The target was a zinc-ribbon domain-containing protein from Phaeocystidibacter, or possibly one domain of it. Its site comprised a surface of strands and two loops bearing cysteine and aromatic residues. The binder was a nanobody, numbered here sequentially along the chain. All structures and binding effects described were predicted by computation, and none was measured in the laboratory.

Target sequence: MIFFFSIGDRRHNDHGPLDEELCPFCNESHFRVLSLVRYWVTVFFIPILPYRTIWVSRCTYCSGETEIEEGELPHLKSRSDILQKAVDEDWSEEQLEDALNQSRHL

Starting nanobody: QVQLQESGGGLVQAGGSLRLSCAASGSIFDIDAMGWYRQAPGKQREFVAISRDGNIRQAGSVKGRFTISRDNAKNTVYLQMNSLEPEDTAVYYCNVQVDTKPYWGQGTQVTVSA

Backbone model:
Amino acid sequence: MIFFFSIGDRRHNDHGPLDEELCPFCNESHFRVLSLVRYWVTVFFIPILPYRTIWVSRCTYCSGETEIEEGELPHLKSRSDILQKAVDEDWSEEQLEDALNQSRHL
Amino acid sequence: QVQLQESGGGLVQAGGSLRLSCAASGSIFDIDAMGWYRQAPGKQREFVAISRDGNIRQAGSVKGRFTISRDNAKNTVYLQMNSLEPEDTAVYYCNVQVDTKPYWGQGTQVTVSA
Repeated sequence: MIFFFSIGDRRHNDHGPLDEELCPFCNESHFRVLSLVRYWVTVFFIPILPYRTIWVSRCTYCSGETEIEEGELPHLKSRSDILQKAVDEDWSEEQLEDALNQSRHL
Repeated sequence: QVQLQESGGGLVQAGGSLRLSCAASGSIFDIDAMGWYRQAPGKQREFVAISRDGNIRQAGSVKGRFTISRDNAKNTVYLQMNSLEPEDTAVYYCNVQVDTKPYWGQGTQVTVSA
């Protein structure tokens, strides 16, 4: 066969940090990463058609992943953006707490 | 819809080697990750090694002694365990993720005698 075709080619892009949580895989509390995962149809090793997009929370220690439910996604994205900004701008604990409290009303 | 078959455990003297295997079968298009965890008596399950998206991670306690490898044609993951110590005694569990869903093996006993 001279034509190569595959389904389920997985690609990911890390969005940003999430809080420390108990990992269901390794049973340790580690920071998590919010990540976008896309599954592609690949022809001759070239991804040409994305057919499934999901968001996952990944353990920074063991790399175990948990799929994020669609209803939780907007909150987690907002939280991740705030945490990233707090790191980038070297926020105080008070600044971070204020921003996180404000995001609960979104 | 995914079955895991683990093999390769057993009893070995300290300093010895074992190779664990875990073969995945069933309705599988593509495997997200394959890895190994272990649980010693009286302890919680802990991370050993994983291969995800072509990247390998290992727990610090086994680095340099254990090597994870993967045969994608056979949907099989291996754990080569060298320089075994009594502290490595545990039930070793295969973990396979397909479409983000985790599947766990039944576990295989590894016992390292002094």

In the starting model, the nanobody's framework lay against the target loops around Phe25 and Cys62, while its complementarity-determining regions (CDRs) reached target strand residues including Arg10, Tyr39, Arg52 and Glu65. Each variant was made from, and compared with, the best design so far, termed the template.

Mutation of Thr100 to Tyr in CDR3 was predicted to be severely damaging. The threonine had touched target Ile54 and hydrogen-bonded to Glu67. No reliable binding mode emerged for the variant, so crowding by the large ring could only be inferred.

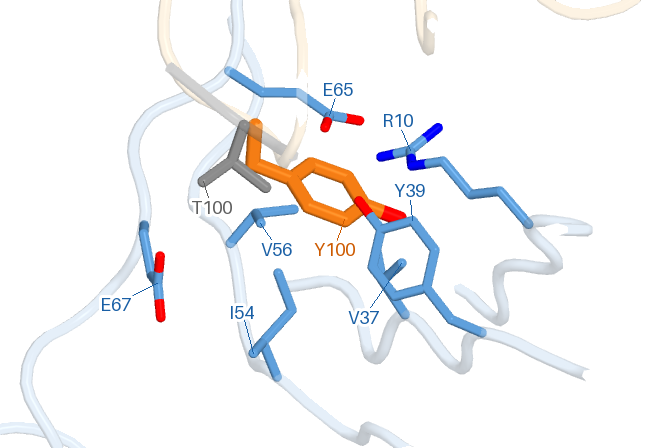
Thr100 to Tyr, overlaid on the template's pose near target Ile54 and Glu67, with the old side chain gray, the new one orange and target residues blue. Only one of the repeated predictions is pictured each time, with dashes for its possible hydrogen bonds; the discussion ignores those that don't recur across predictions.

Changing Asp30 to His in CDR1 left predicted binding essentially unchanged. Histidine retained the contact with target Gly8 and added a hydrogen bond to its backbone, without evident benefit. The template kept Asp30.

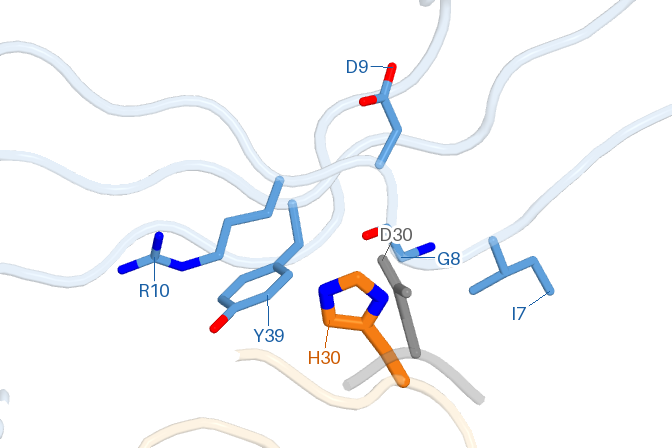
Asp30 to His beside target Ile7, Gly8 and Asp9.

Asp99 to Thr, in CDR3, was favored by the calculation. Aspartate had formed a salt bridge with target Arg52; threonine gave this up but still touched the arginine and also met Tyr39. Binder Thr100 lost its contacts, and binder Asp32 came close to the similarly charged target Glu65. Contact with the tyrosine may have outweighed these costs, and the variant became the template.

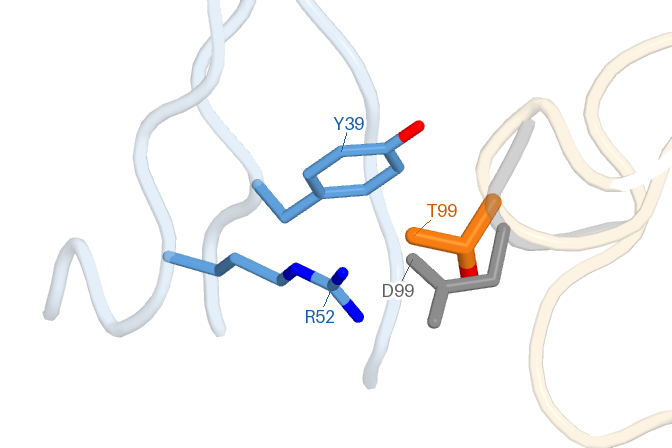
Asp99 to Thr with target Tyr39 and Arg52.

When Ile50 in CDR2 was mutated to Phe, predicted binding was greatly reduced. Isoleucine had only grazed target Cys62 and Ser63, whereas phenylalanine rested against Ser63. Binder Gln97 lost a hydrogen bond to the target Glu65 backbone, although Thr100 regained target Ile54. The ring may have shifted the interface, but the contacts did not explain so large a penalty.

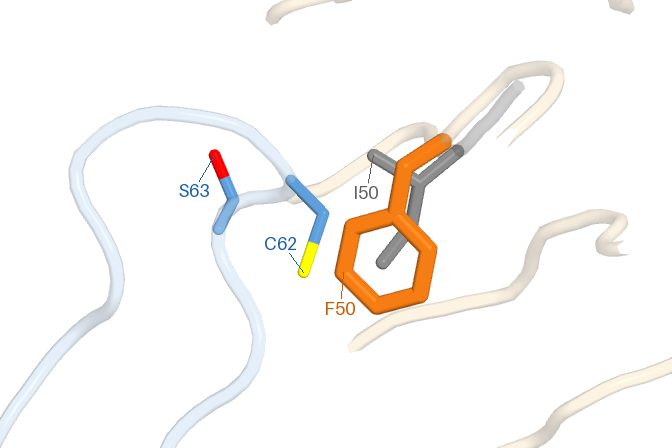
Ile50 to Phe near target Cys62 and Ser63.

With Thr99 mutated to Glu, predicted binding was improved. Glutamate kept threonine's contacts with target Tyr39 and Arg52, restored the salt bridge to Arg52 and hydrogen-bonded to that residue through its own backbone. It also touched and hydrogen-bonded to target Tyr51. Elsewhere, binder Phe29 met target Tyr51, binder Asp30 formed a backbone hydrogen bond with target Ile7, and binder Thr100 returned to target Ile54. Being longer than aspartate, glutamate apparently could pair with the arginine while reaching both tyrosines. This variant became the template.

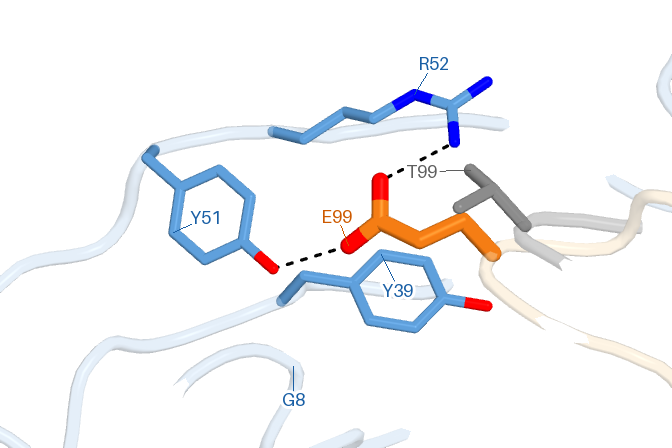
Thr99 to Glu among target Tyr39, Tyr51 and Arg52.

The calculation strongly disfavored Glu99 to Phe. The ring touched the same target residues, but the salt bridge and hydrogen bonds were gone, and binder Phe29 lost target Tyr51. Bulk alone therefore seemed a poor substitute for polar interactions here, and Glu99 was retained.

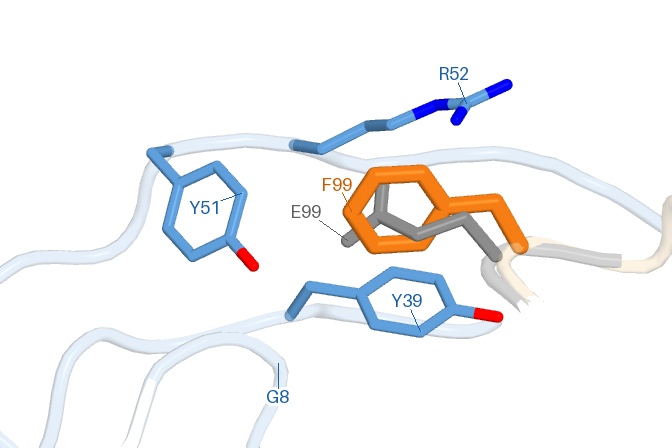
Glu99 to Phe among target Tyr39, Tyr51 and Arg52.

In CDR2, mutation of the binder's own Arg52 to Lys was predicted to be tolerated. Lysine reproduced the salt bridge with target Glu65 and the hydrogen bond to the Ser63 backbone, and likewise lay near the positive charge of target Arg10. With so similar a chemistry it offered no advantage, and the template stood.

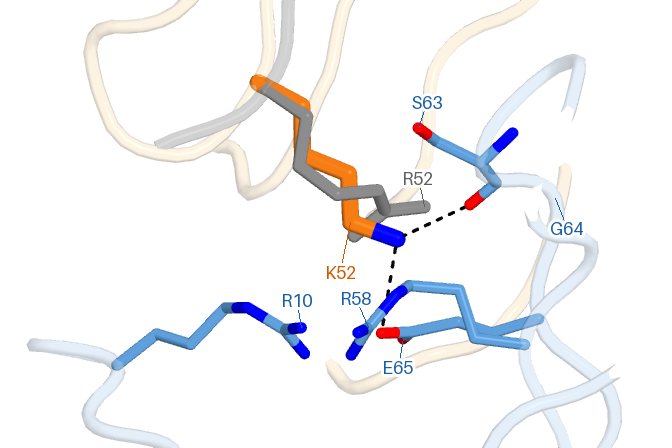
Binder Arg52 to Lys near target Arg10, Ser63 and Glu65.

Phe29 to Met, in CDR1, had no appreciable effect on predicted binding. Phenylalanine had touched target Ile7 and Tyr51, and methionine kept only Ile7, suggesting that the contact between the aromatic rings contributed little. Phe29 remained in the template.

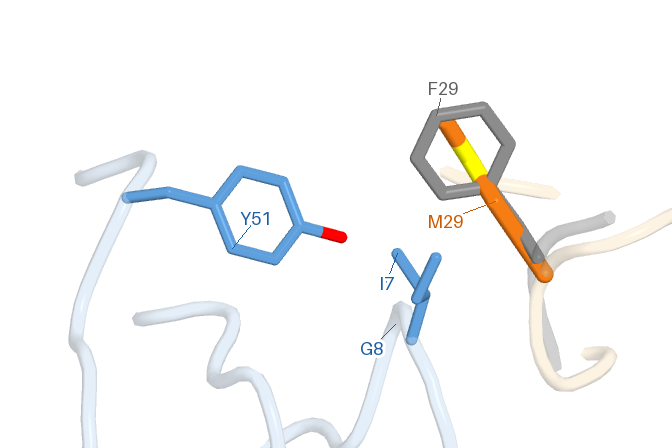
Phe29 to Met beside target Ile7 and Tyr51.

Predicted binding was unchanged when binder Arg52 was mutated to Phe. The ring lay against target Arg10, Ser63 and Glu65, removing both the salt bridge to Glu65 and the like-charge approach to Arg10. Binder Asp53 lost its salt bridge with target Arg10, while binder Lys101 gained one with target Glu67. Gains and losses may have cancelled, and the mutation was not kept.

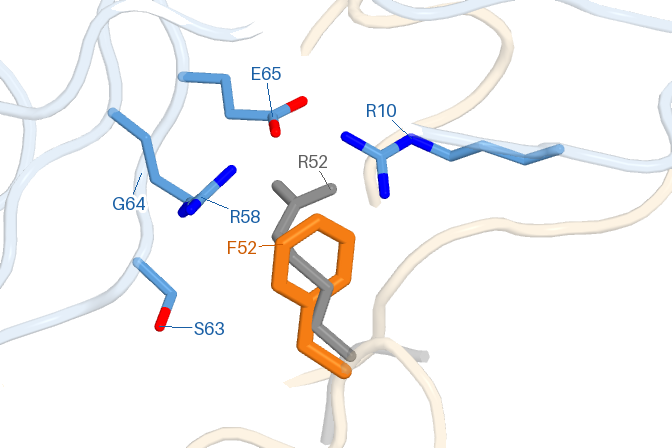
Binder Arg52 to Phe with target Arg10, Ser63 and Glu65.

Thr100 to Ser was predicted to be tolerated, and the template was unaltered. Both residues hydrogen-bonded through their backbone to target Tyr39. Serine, lacking the methyl group, lost the contact with target Ile54, but its hydroxyl bonded to Tyr39 and Glu65, apparently an even exchange.

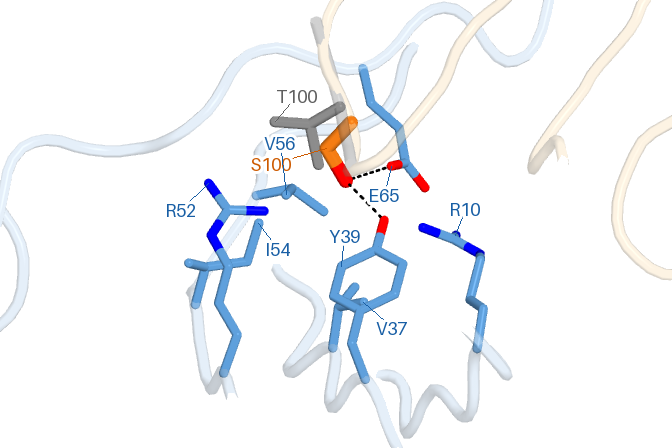
Thr100 to Ser near target Tyr39, Ile54 and Glu65.

For Arg57 to Gln in CDR2, the calculation showed no clear preference. Arginine had hydrogen-bonded to the backbone of target Thr60 and Tyr61 and lain against Tyr61. Glutamine kept only the bond to the Tyr61 backbone, implying that a positive charge was dispensable. Arg57 was retained.

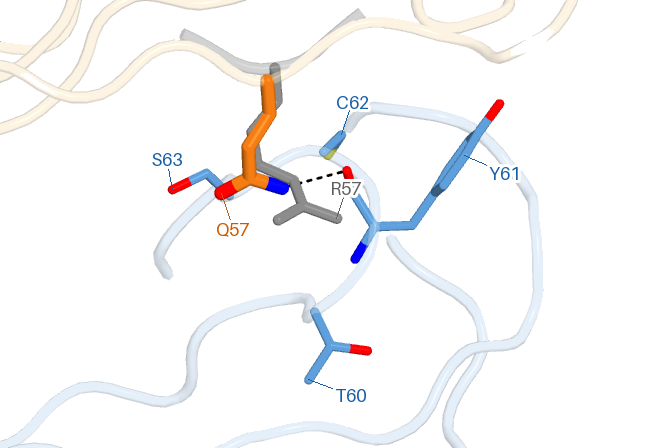
Arg57 to Gln beside target Thr60 and Tyr61.

Mutating Arg57 to Lys left predicted binding about the same, and the template stayed. Lysine lost the contacts with target Tyr61 but hydrogen-bonded to the Thr60 backbone and to Ser63. The exact partner on this stretch of the target seemed to matter little.

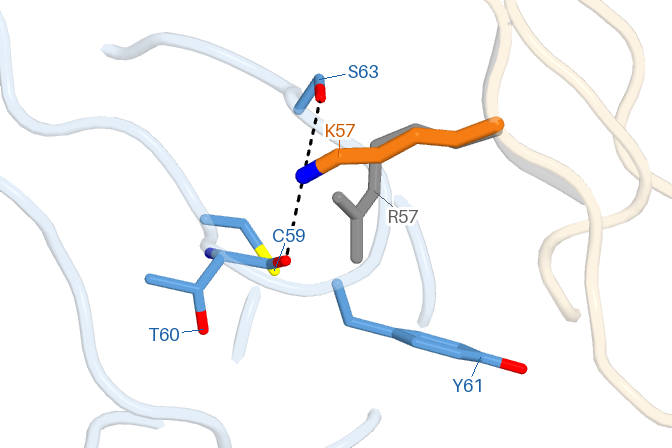
Arg57 to Lys near target Thr60, Tyr61 and Ser63.

Arg57 to Leu reduced predicted binding sharply. The variant could not be placed reliably, so its contacts were unknown. Unlike arginine, glutamine and lysine, leucine has no side-chain hydrogen-bond donor, which suggested that the backbone of this target loop needed a polar partner.

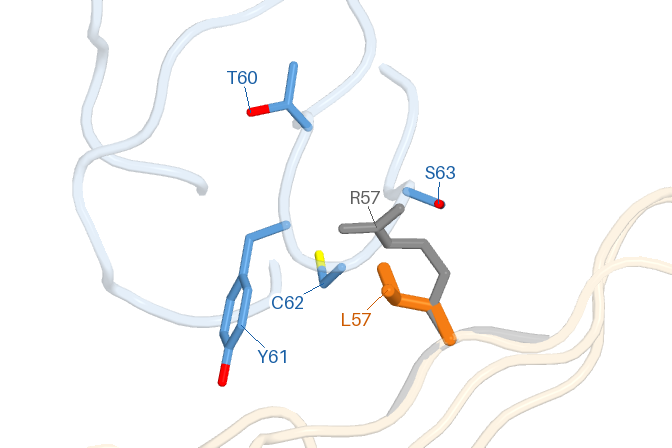
Arg57 to Leu, overlaid on the template's pose beside target Thr60 and Tyr61.

In CDR3, Pro102 to Leu was strongly disfavored by the calculation. Leucine still touched target Phe25, as proline had, but binder Asn95 lost Phe25, binder Tyr37 lost target Cys62, and binder Asp53 lost its hydrogen bond to target His12. These scattered losses suggested that the rigid, compact proline helped seat CDR3 and its neighbors.

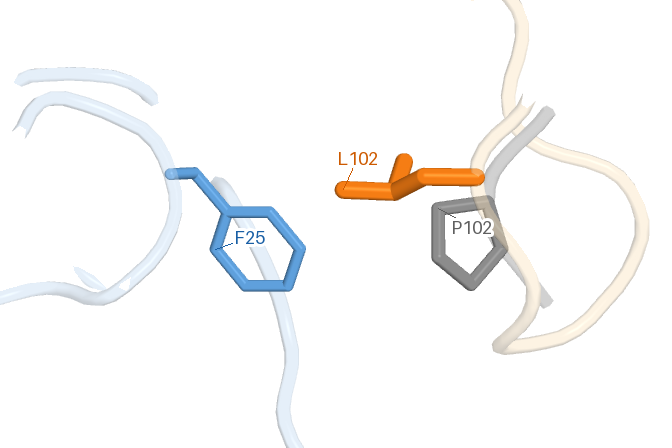
Pro102 to Leu against target Phe25.

Mutation of Thr100 to Arg was predicted to be highly damaging. Threonine had sat against target Tyr39 and Ile54, and the variant gave no dependable model of the complex. Although target Glu65 and Glu67 offered opposite charges nearby, the results with tyrosine, serine and arginine together pointed to room for only a small residue.

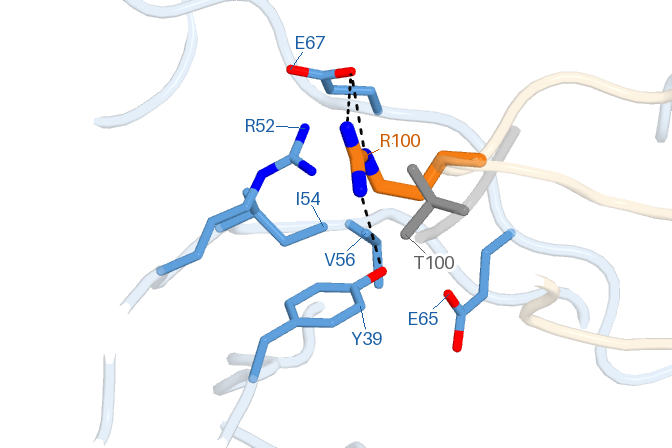
Thr100 to Arg near target Tyr39, Ile54, Glu65 and Glu67.

Binder Arg52 to Tyr was predicted to be tolerated. In place of arginine's salt bridge, tyrosine hydrogen-bonded to target Arg10, Arg58 and Glu65, and its ring touched these and Ser63. Binder Asp53 lost its salt bridge with target Arg10. The broader contact brought no net gain, and the mutation was not adopted.

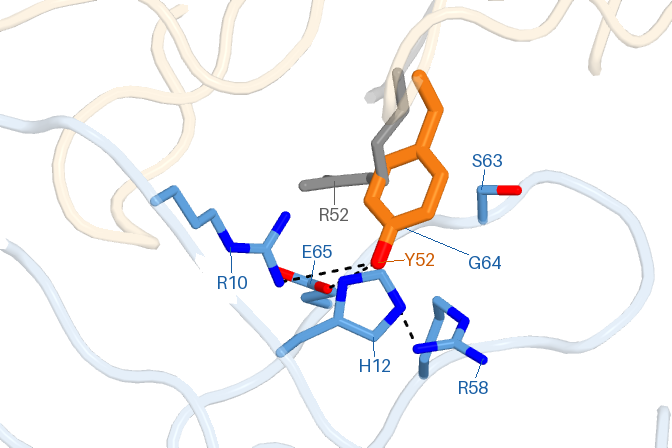
Binder Arg52 to Tyr among target Arg10, Arg58, Ser63 and Glu65.

The best design differed from the start only by Asp99 to Glu, reached by way of threonine. Its predicted binding was greatly improved over the starting nanobody, and its interface was modelled with confidence.

Final nanobody: QVQLQESGGGLVQAGGSLRLSCAASGSIFDIDAMGWYRQAPGKQREFVAISRDGNIRQAGSVKGRFTISRDNAKNTVYLQMNSLEPEDTAVYYCNVQVETKPYWGQGTQVTVSA

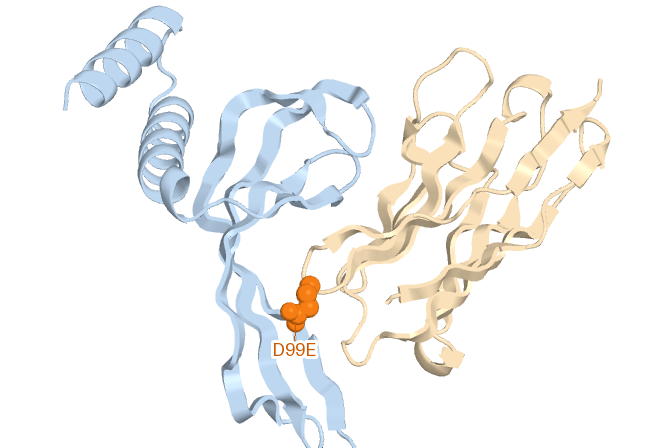
The final complex, with the target pale blue, the binder pale orange and the mutated side chain, Glu99, as orange spheres.

Overall, the predictions favored a long acidic side chain at binder position 99, able to pair with target Arg52 while reaching Tyr39 and Tyr51. They also favored a small hydroxyl-bearing residue at position 100, a hydrogen-bond donor at 57 facing the target backbone around Thr60 and Tyr61, proline at 102 against target Phe25, and isoleucine over a bulkier ring at 50. Binder Tyr37, Arg45, Phe47 and Trp104 covered the target loops, and Asp32 and Asp53 met target Arg10, but these positions were not varied. Positions 29, 30 and 52 accepted every alternative tried, with 52 taking either basic or aromatic side chains. The changes to avoid, according to the predictions, were large residues at 100, phenylalanine at 50 or 99, and leucine at 57 or 102.